# Tuning an antibody against an Orbilia cyclin-domain protein

A methionine in a loop of this target, a cyclin N-terminal domain-containing protein from Orbilia, offers a flexible, hydrophobic side chain to an antibody Fv. All structures and binding outcomes here are computed predictions, with no assay behind them.

Target: MFLVGVLLNVTKTTRAIAMEYYHRLSETERQDFEEFSDIEIFFCLLVIALKYDQDCAPTMGSAIKIFNTYAPMAYEDLELDRMLSLEVTILQALDWDVYYAYQNDDD

Starting antibody: VH: EVKLVESGGGLVQPGGSRKLSCAASGFTFSDYGMAWVRQAPGKGPEWVAFITYDGSEKYYADTVTGRFTISRENAKNTLYLEMSSLRSEDTAMYYCARNSTPRSRRGPLQYWGQGTSVTVSS VL: DVVMTQTPLSLPVSLGDQASISCRSSQSSDDDDDYLYLHWYLQKPGQSPKLLIYKIFHRYSGVPDRFSGSGSGTDFTLKISRVEAEDLGVYFCSQGLKDSITFGGGTKLEIK

Folding the sequences together gives this model.
Amino acid sequence: MFLVGVLLNVTKTTRAIAMEYYHRLSETERQDFEEFSDIEIFFCLLVIALKYDQDCAPTMGSAIKIFNTYAPMAYEDLELDRMLSLEVTILQALDWDVYYAYQNDDD
Amino acid sequence: EVKLVESGGGLVQPGGSRKLSCAASGFTFSDYGMAWVRQAPGKGPEWVAFITYDGSEKYYADTVTGRFTISRENAKNTLYLEMSSLRSEDTAMYYCARNSTPRSRRGPLQYWGQGTSVTVSS
Amino acid sequence: DVVMTQTPLSLPVSLGDQASISCRSSQSSDDDDDYLYLHWYLQKPGQSPKLLIYKIFHRYSGVPDRFSGSGSGTDFTLKISRVEAEDLGVYFCSQGLKDSITFGGGTKLEIK
Repeated sequence: MFLVGVLLNVTKTTRAIAMEYYHRLSETERQDFEEFSDIEIFFCLLVIALKYDQDCAPTMGSAIKIFNTYAPMAYEDLELDRMLSLEVTILQALDWDVYYAYQNDDD
Repeated sequence: EVKLVESGGGLVQPGGSRKLSCAASGFTFSDYGMAWVRQAPGKGPEWVAFITYDGSEKYYADTVTGRFTISRENAKNTLYLEMSSLRSEDTAMYYCARNSTPRSRRGPLQYWGQGTSVTVSS
Repeated sequence: DVVMTQTPLSLPVSLGDQASISCRSSQSSDDDDDYLYLHWYLQKPGQSPKLLIYKIFHRYSGVPDRFSGSGSGTDFTLKISRVEAEDLGVYFCSQGLKDSITFGGGTKLEIK
């Protein structure tokens, strides 16, 4: 999993954005997501966050190829049609509002 | 330890029927897709059928479609292959195999049984 | 419709040699992710096949690092850096497709 994050250019900021989406989703009805695994949901949130945060973010298809190539054998491979459906479901649950208020921290 | 033990093979006449079983132990059977693979003497393996972890999807090789049926009983940790209209070309060692994934047949076949022999001869 | 062609059919070696086994898929590159699901198995006499390499280059648990896999598109290679007696047997590749699984015909690794 660490290598997948490196290859997708997942940064501290990207993770923070994905975690905010996750918190907003945790307040919604679980029925919309009951057919999807936690891994599918989290990976989809990460891709949405990458697209919001970065100019050259991967497509869902290219991100899935990286996951399926390098994730441990115990992980179910991700399927494009399922993940595209999940992406729409997540965006609908967020009311299509992917805004993130960036904050500067002192180093 | 993971164990897969096939049974139900034997000698059968052309046009006959046979039901193979595979007893699974040492893992949570209902978490994995399962396959049947056969191997004729001196030949490479040939995939026969695949069934998803919950039995909701079943896939068959063209050579057996319409004649063979894969099924599973998760409560009994058992995989089945019902074979009908058997032909001499179906003579092979039949292996039960566990896929690494619940739904996709594209993962590796991680564990294989010892096989059960089916001979179709008059 | 996918055919997996392995070469050579027989590969005689001396112990300690390097060995290279080829697997070629007839499938076109139009299905871009099908190439990923290429796996290698070793079958010793009287035994069922055992998983060796999955997804082109990942060694399965317990497989020595003298085994390596590589390839892309339609051309794939299994290499053994120093053949040992326990490595002898028949090697099969397989490709997992959306609606089927296809195996190669095998390569027998044997002593000269």

Numbering is sequential along each chain. Antibody residues are marked VH or VL, and unmarked residues belong to the target.

The methionine is Met73, touched at the start by VH Ser100, VH Gln110, VL Tyr54 and VL Tyr60. Nearby lie the helical Asn68, Thr69 and Tyr70 and the acidic loop residues Glu76 and Asp77. Each variant is built on and compared with the baseline, the best design so far.

## The VL side of the interface

The first variant changes VL aspartate 34 to serine, tyrosine 37 to phenylalanine and histidine 58 to glutamine. The predicted effect is negative. VL Asp34 has no steady contact, but VL Tyr37 in CDR-L1 hydrogen-bonds to Asn68 and Asp77, and VL His58 in CDR-L2 to the Thr69 backbone. Disturbing those bonds may explain why the variant cannot be placed reliably.

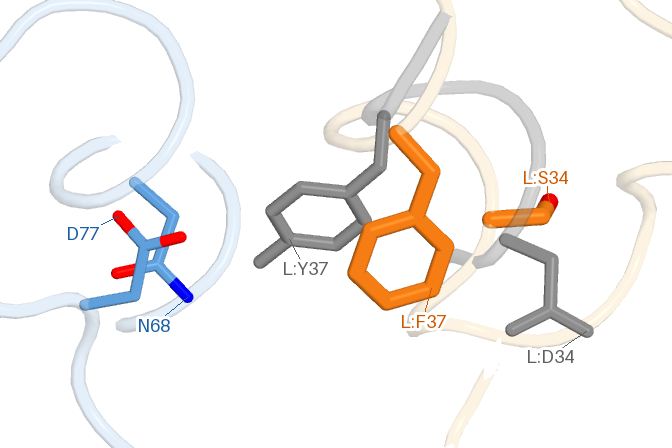
VL Tyr37 to phenylalanine and VL Asp34 to serine are overlaid on the earlier pose near Asn68 and Asp77, with old side chains gray, new ones orange and target residues blue. These views use one predicted model apiece and draw its polar contacts as dashes; the text follows the consensus of the predictions, so the two can differ.

Changing VL leucine 36 to methionine and tyrosine 54 to glycine has a negative predicted effect. The leucine rests against Asn68 and Thr69, and the framework tyrosine against Met73. Glycine leaves no side chain to cover the methionine, a possible reason the binding position becomes uncertain.

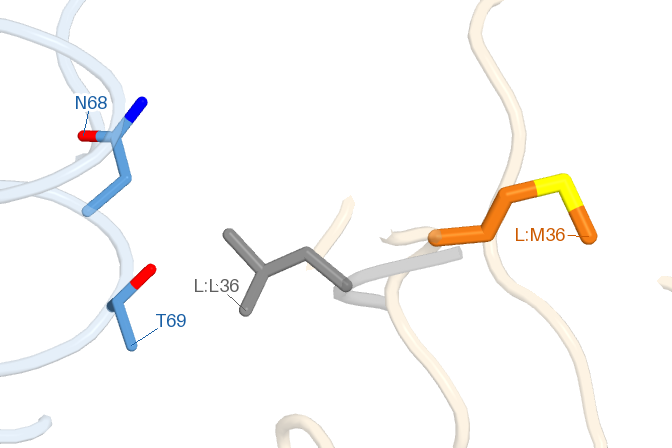
VL Leu36 to methionine is overlaid on the earlier pose beside Asn68 and Thr69.

With VL tyrosine 37 to valine and tyrosine 54 to asparagine, the predicted effect is negative. No dependable pose emerges, perhaps because the smaller side chains cannot reach Asp77 and Met73 as the rings do.

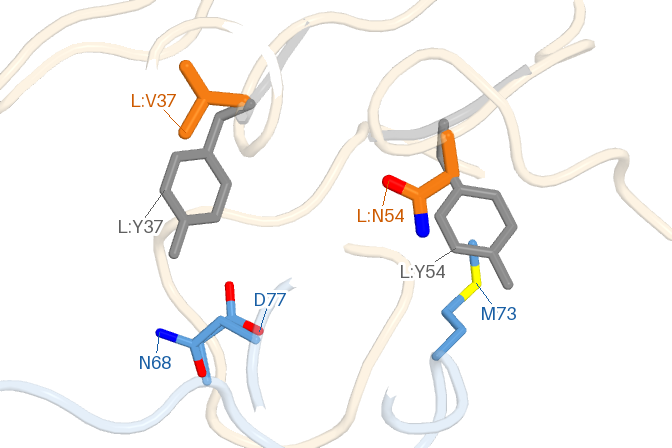
VL Tyr37 to valine and VL Tyr54 to asparagine are overlaid on the earlier pose near Asn68, Met73 and Asp77.

## Around the loop from Met73 to Asp77

Next come VH threonine 101 to valine and glycine 107 to glutamine, both in CDR-H3. The predicted effect is positive, and this variant becomes the baseline. The threonine touches only Glu76, whereas the similarly shaped but nonpolar valine also meets Ala74 and Tyr75. Where glycine makes no steady contact, glutamine hydrogen-bonds to Asp77 and the Tyr75 backbone.

VH Ser100 also gains a bond to the Met73 backbone, and VH Ser104 bonds to Glu76 and Asp77. This fuller grip on the loop seems to outweigh the lost salt bridges from VL Asp32 to Lys65 and VL Lys55 to Asp77, and the lost contact of VL Leu36 with Asn68.

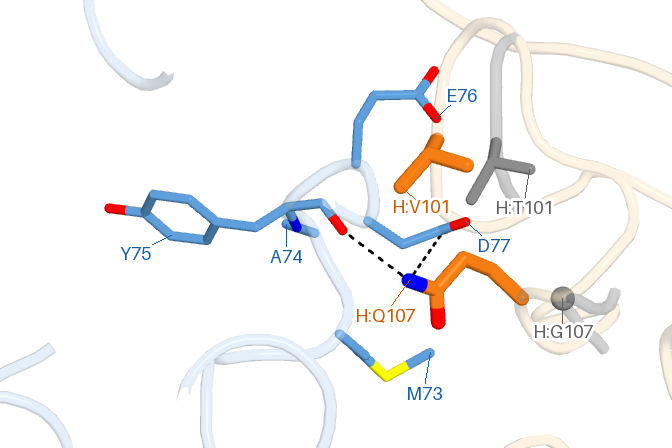
VH Thr101 to valine and VH Gly107 to glutamine are shown along the stretch from Met73 to Asp77.

Replacing VH arginine 103 with glutamine and VL tyrosine 37 with lysine gives a strongly negative predicted effect. The arginine lies along Glu76 and bonds to it through its own backbone, while the tyrosine leans on Asp77. Lysine might seem suited to an aspartate, but it lacks the ring's flat surface, and the complex becomes uncertain.

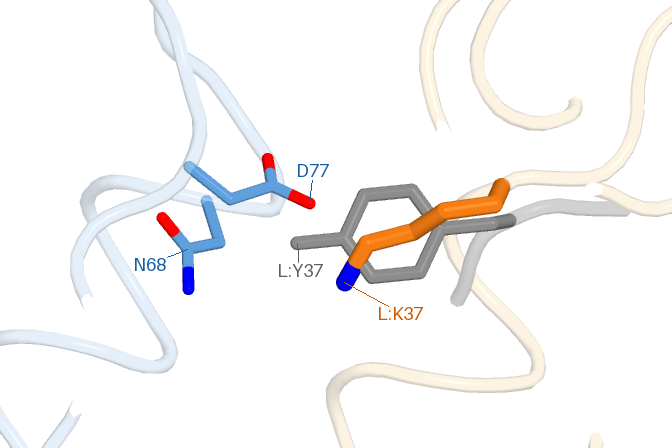
VL Tyr37 to lysine is shown with Asn68 and Asp77.

For VL tyrosine 37 to asparagine and tyrosine 60 to aspartate, the predicted effect is sharply negative. The rings contact Asp77 and Met73 respectively, and without them the antibody finds no clear position. A short, charged aspartate is probably a poor neighbour for methionine.

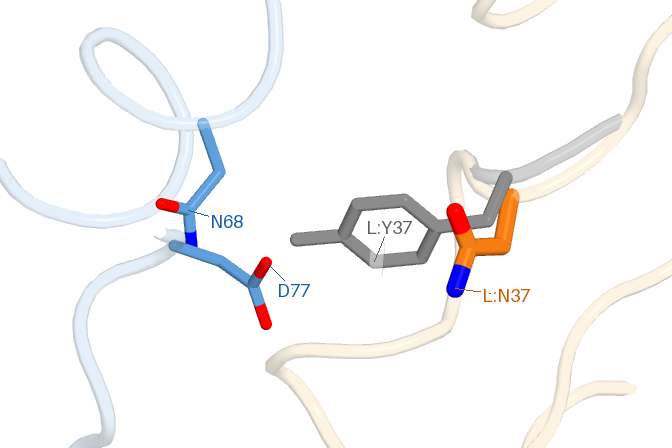
VL Tyr37 to asparagine is overlaid on the earlier pose near Asn68 and Asp77.

VH serine 100 to isoleucine, paired with VL lysine 55 to threonine, has a large negative predicted effect. The serine touches Met73 and bonds to its backbone, and the lysine in CDR-L2 bonds to the backbone of Asn68 and Ala71. Isoleucine has no hydroxyl and threonine has little reach, which may explain the unreliable pose.

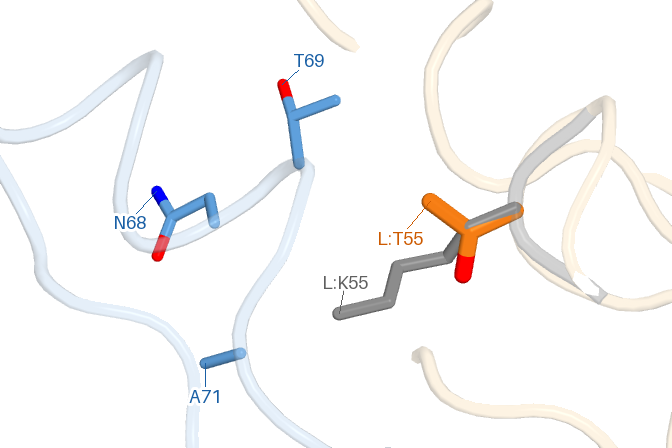
VL Lys55 to threonine is overlaid on the earlier pose near Asn68, Thr69 and Ala71.

Changing VH glutamine 110 to glutamate and VL tyrosine 35 to serine yields a positive predicted effect, and both enter the baseline. Glutamate keeps the glutamine's contact with Met73, while serine gives up the tyrosine's faint brush with Lys65. VL Leu36 regains Asn68, and VL Lys55 loses its bond to Ala71. These small shifts do not clearly explain the gain.

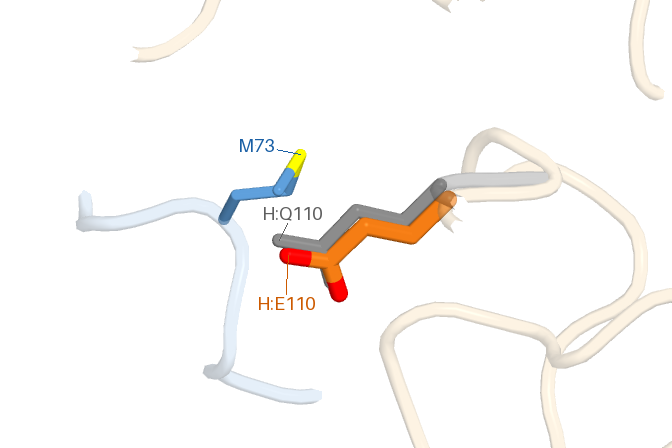
VH Gln110 to glutamate is shown beside Met73.

## Side chains along the helix and loop

The predicted effect of VL leucine 36 to tyrosine with phenylalanine 57 to leucine is strongly negative. The original pair covers the helix, VL Leu36 at Asn68 and Thr69 and VL Phe57 at Thr69 and Tyr70. Enlarging one and shrinking the other may spoil that fit, as no trustworthy pose remains.

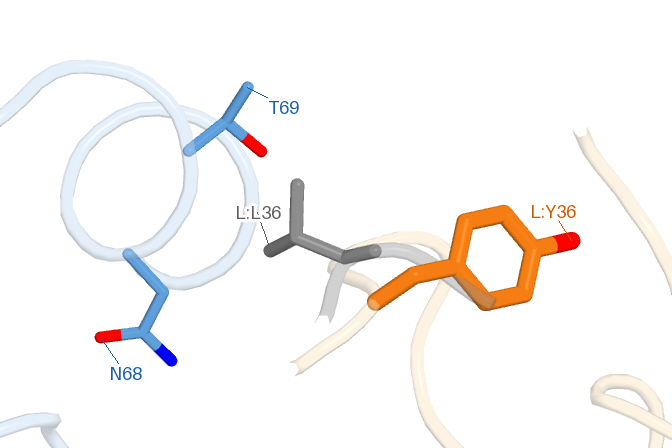
VL Leu36 to tyrosine is shown with Asn68 and Thr69.

Combining VH serine 100 to leucine with VL leucine 36 to methionine has a heavily negative predicted effect. The placement is doubtful. Like isoleucine, leucine may crowd Met73 and cannot offer the serine's hydroxyl, while methionine alters the shape presented to Asn68 and Thr69.

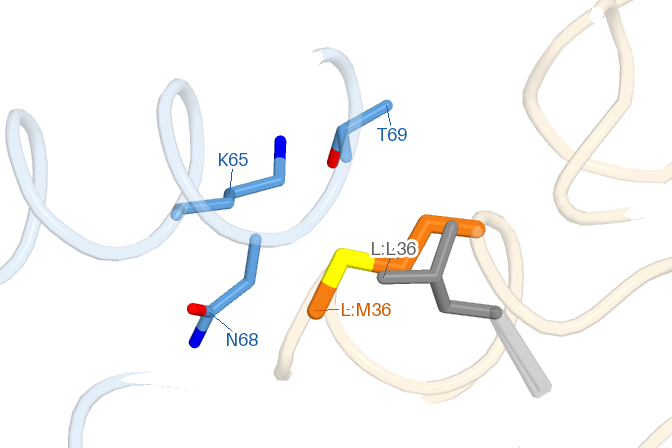
VL Leu36 to methionine is shown near Lys65, Asn68 and Thr69.

With VH proline 108 to phenylalanine and VL phenylalanine 57 to methionine, the predicted effect is strongly negative. The proline touches Met73 and may help shape CDR-H3, and the VL ring lies against Thr69 and Tyr70. Both replacements stay hydrophobic, yet the pose is uncertain, suggesting that shape matters too.

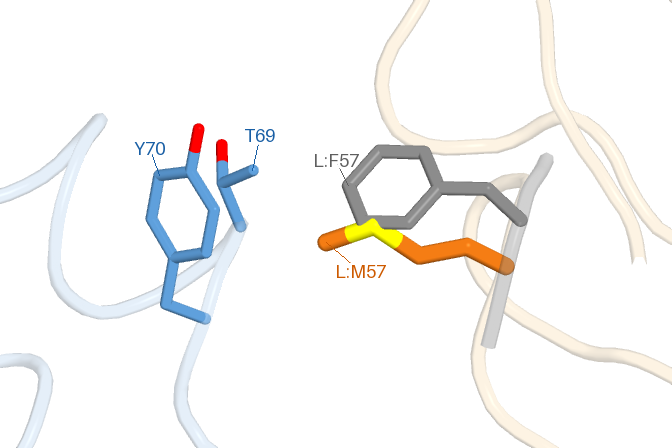
VL Phe57 to methionine is shown beside Thr69 and Tyr70.

Another variant takes VH proline 102 to arginine, VH serine 104 to arginine and VL tyrosine 54 to glutamate. Its predicted effect is steeply negative. Both original VH residues contact Glu76, where positive charge looks attractive, but no reliable complex results. The arginines may be too bulky, or Met73 may again miss the tyrosine ring.

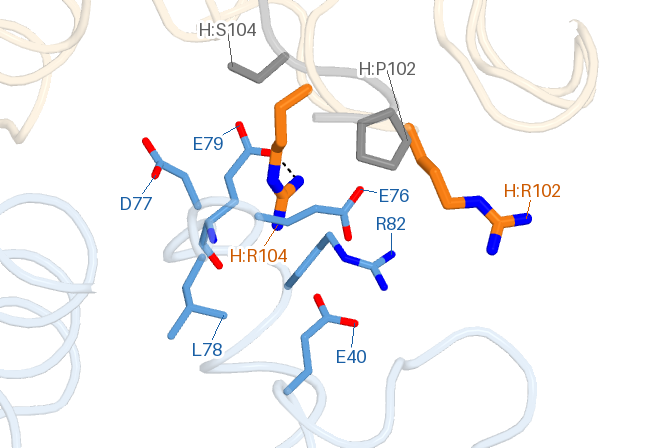
VH Ser104 to arginine and VH Pro102 to arginine are shown with Glu40, Glu76, Asp77, Leu78, Glu79 and Arg82.

VH proline 108 to leucine together with VL tyrosine 37 to isoleucine produces a large negative predicted effect. The proline's ring beside Met73 goes, as does the tyrosine that touches and hydrogen-bonds to Asp77. Branched side chains may imitate these rings poorly, and the antibody's position is left unresolved.

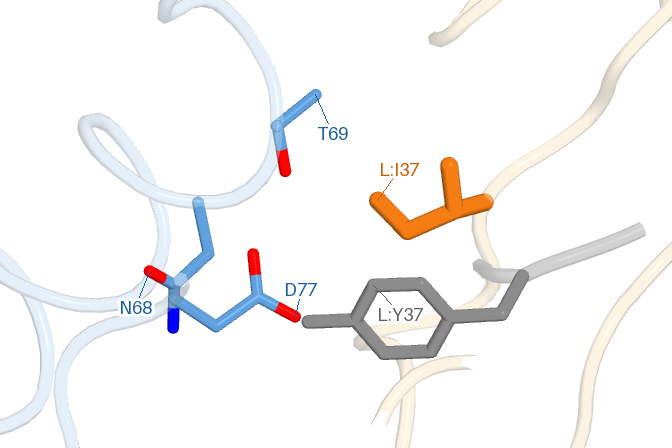
VL Tyr37 to isoleucine is shown near Asn68, Thr69 and Asp77.

## Beside Glu76 and Asp77

Changing VH valine 101 to threonine and proline 102 to lysine has a negative predicted effect. Threonine still touches Ala74 and Glu76, and bonds to the latter, but loses Tyr75. Lysine trades the proline's surface contact with Glu76 for a bond from its own backbone, and VH Ser104 adds bonds to Glu76 and the Asp77 backbone. Extra hydrogen bonds evidently guarantee no gain, and the contacts leave the cause unclear.

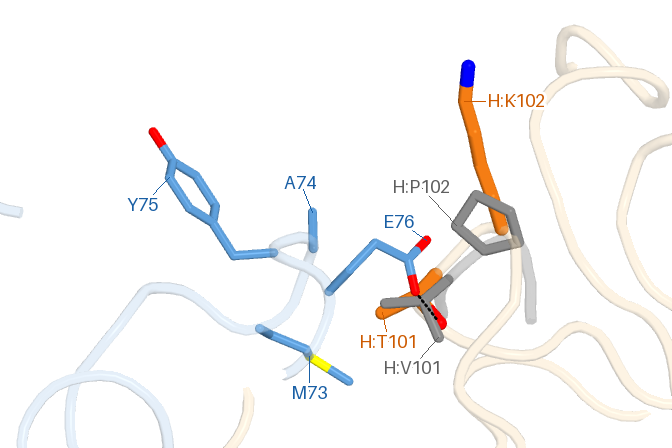
VH Val101 to threonine and VH Pro102 to lysine are shown with Met73, Ala74, Tyr75 and Glu76.

For VH serine 104 to proline and glutamate 110 to valine, the predicted effect is negative. Proline has no backbone NH to donate and only grazes Glu76, to which the serine's backbone bonds. The new valine keeps contact with Met73, but VH Ser100 loses its bond there and VH Val101 leaves Ala74 and Tyr75, suggesting a looser hold on the loop.

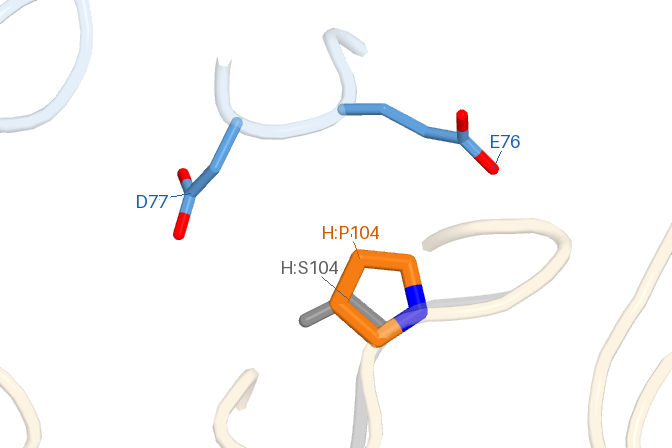
VH Ser104 to proline is shown near Glu76 and Asp77.

VH proline 102 to lysine is then combined with VL aspartate 30 to leucine and tyrosine 37 to phenylalanine. The predicted effect is strongly positive, and all three are kept. Lysine again bonds to Glu76 through its backbone NH, which proline lacks. Phenylalanine gives up the hydrogen bond to Asp77 but rests against both Asp77 and Asn68, suggesting that the ring matters more than the hydroxyl. VL position 30 has no steady contact before or after.

VH Arg106 gains a bond to the Leu78 backbone and VL Lys55 recovers Ala71. Lost are the VH Ser100 bond to Met73 and the contacts of VH Val101 with Tyr75 and VH Pro108 with Met73. The lysine and phenylalanine each appear in an earlier losing variant, so the credit belongs to the combination.

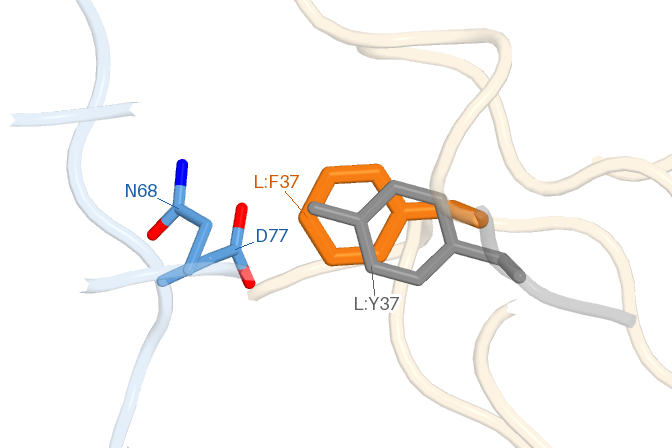
VL Tyr37 to phenylalanine is shown with Asn68 and Asp77.

## What the target wants

This last variant is the best overall, predicted to be far better than the start, with moderate confidence in its interface.

Final antibody: VH: EVKLVESGGGLVQPGGSRKLSCAASGFTFSDYGMAWVRQAPGKGPEWVAFITYDGSEKYYADTVTGRFTISRENAKNTLYLEMSSLRSEDTAMYYCARNSVKRSRRQPLEYWGQGTSVTVSS VL: DVVMTQTPLSLPVSLGDQASISCRSSQSSLDDDDSLFLHWYLQKPGQSPKLLIYKIFHRYSGVPDRFSGSGSGTDFTLKISRVEAEDLGVYFCSQGLKDSITFGGGTKLEIK

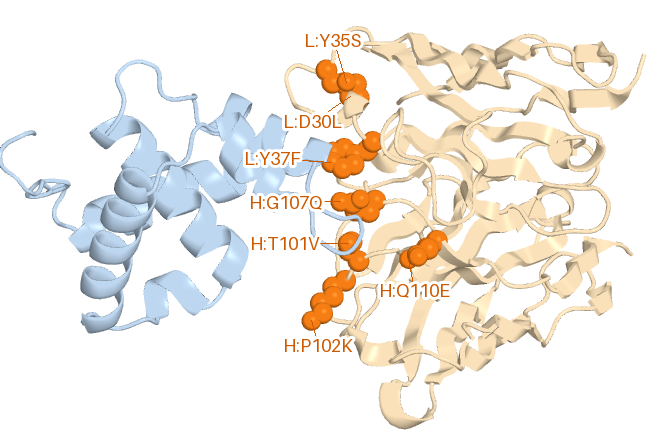
The whole final complex shows the target in pale blue, the antibody in pale orange and the side chains that differ from the start as orange spheres.

Around Met73, the predictions favor tyrosines at VL 54 and 60, a small serine at VH 100 and glutamate at VH 110. Along the helix, they favor VL Leu36 and VL Phe57 for close fit, with VL Lys55 and VL His58 bonding to the target's backbone. VL 37 appears to need an aromatic ring beside Asn68 and Asp77.

From Ala74 to Leu78, they favor nonpolar VH Val101, backbone bonds to Glu76 from VH Lys102, Arg103 and Ser104, and long hydrogen-bond donors at Asp77: VH Gln107 and the salt-bridging VH Arg106.

They disfavor nonaromatic replacements for the contacting aromatic rings, bulky hydrophobic residues at VH 100 or 108, proline at VH 104, and positive charge added simply because an acid is near. Since every variant carries several replacements, these preferences remain inferences.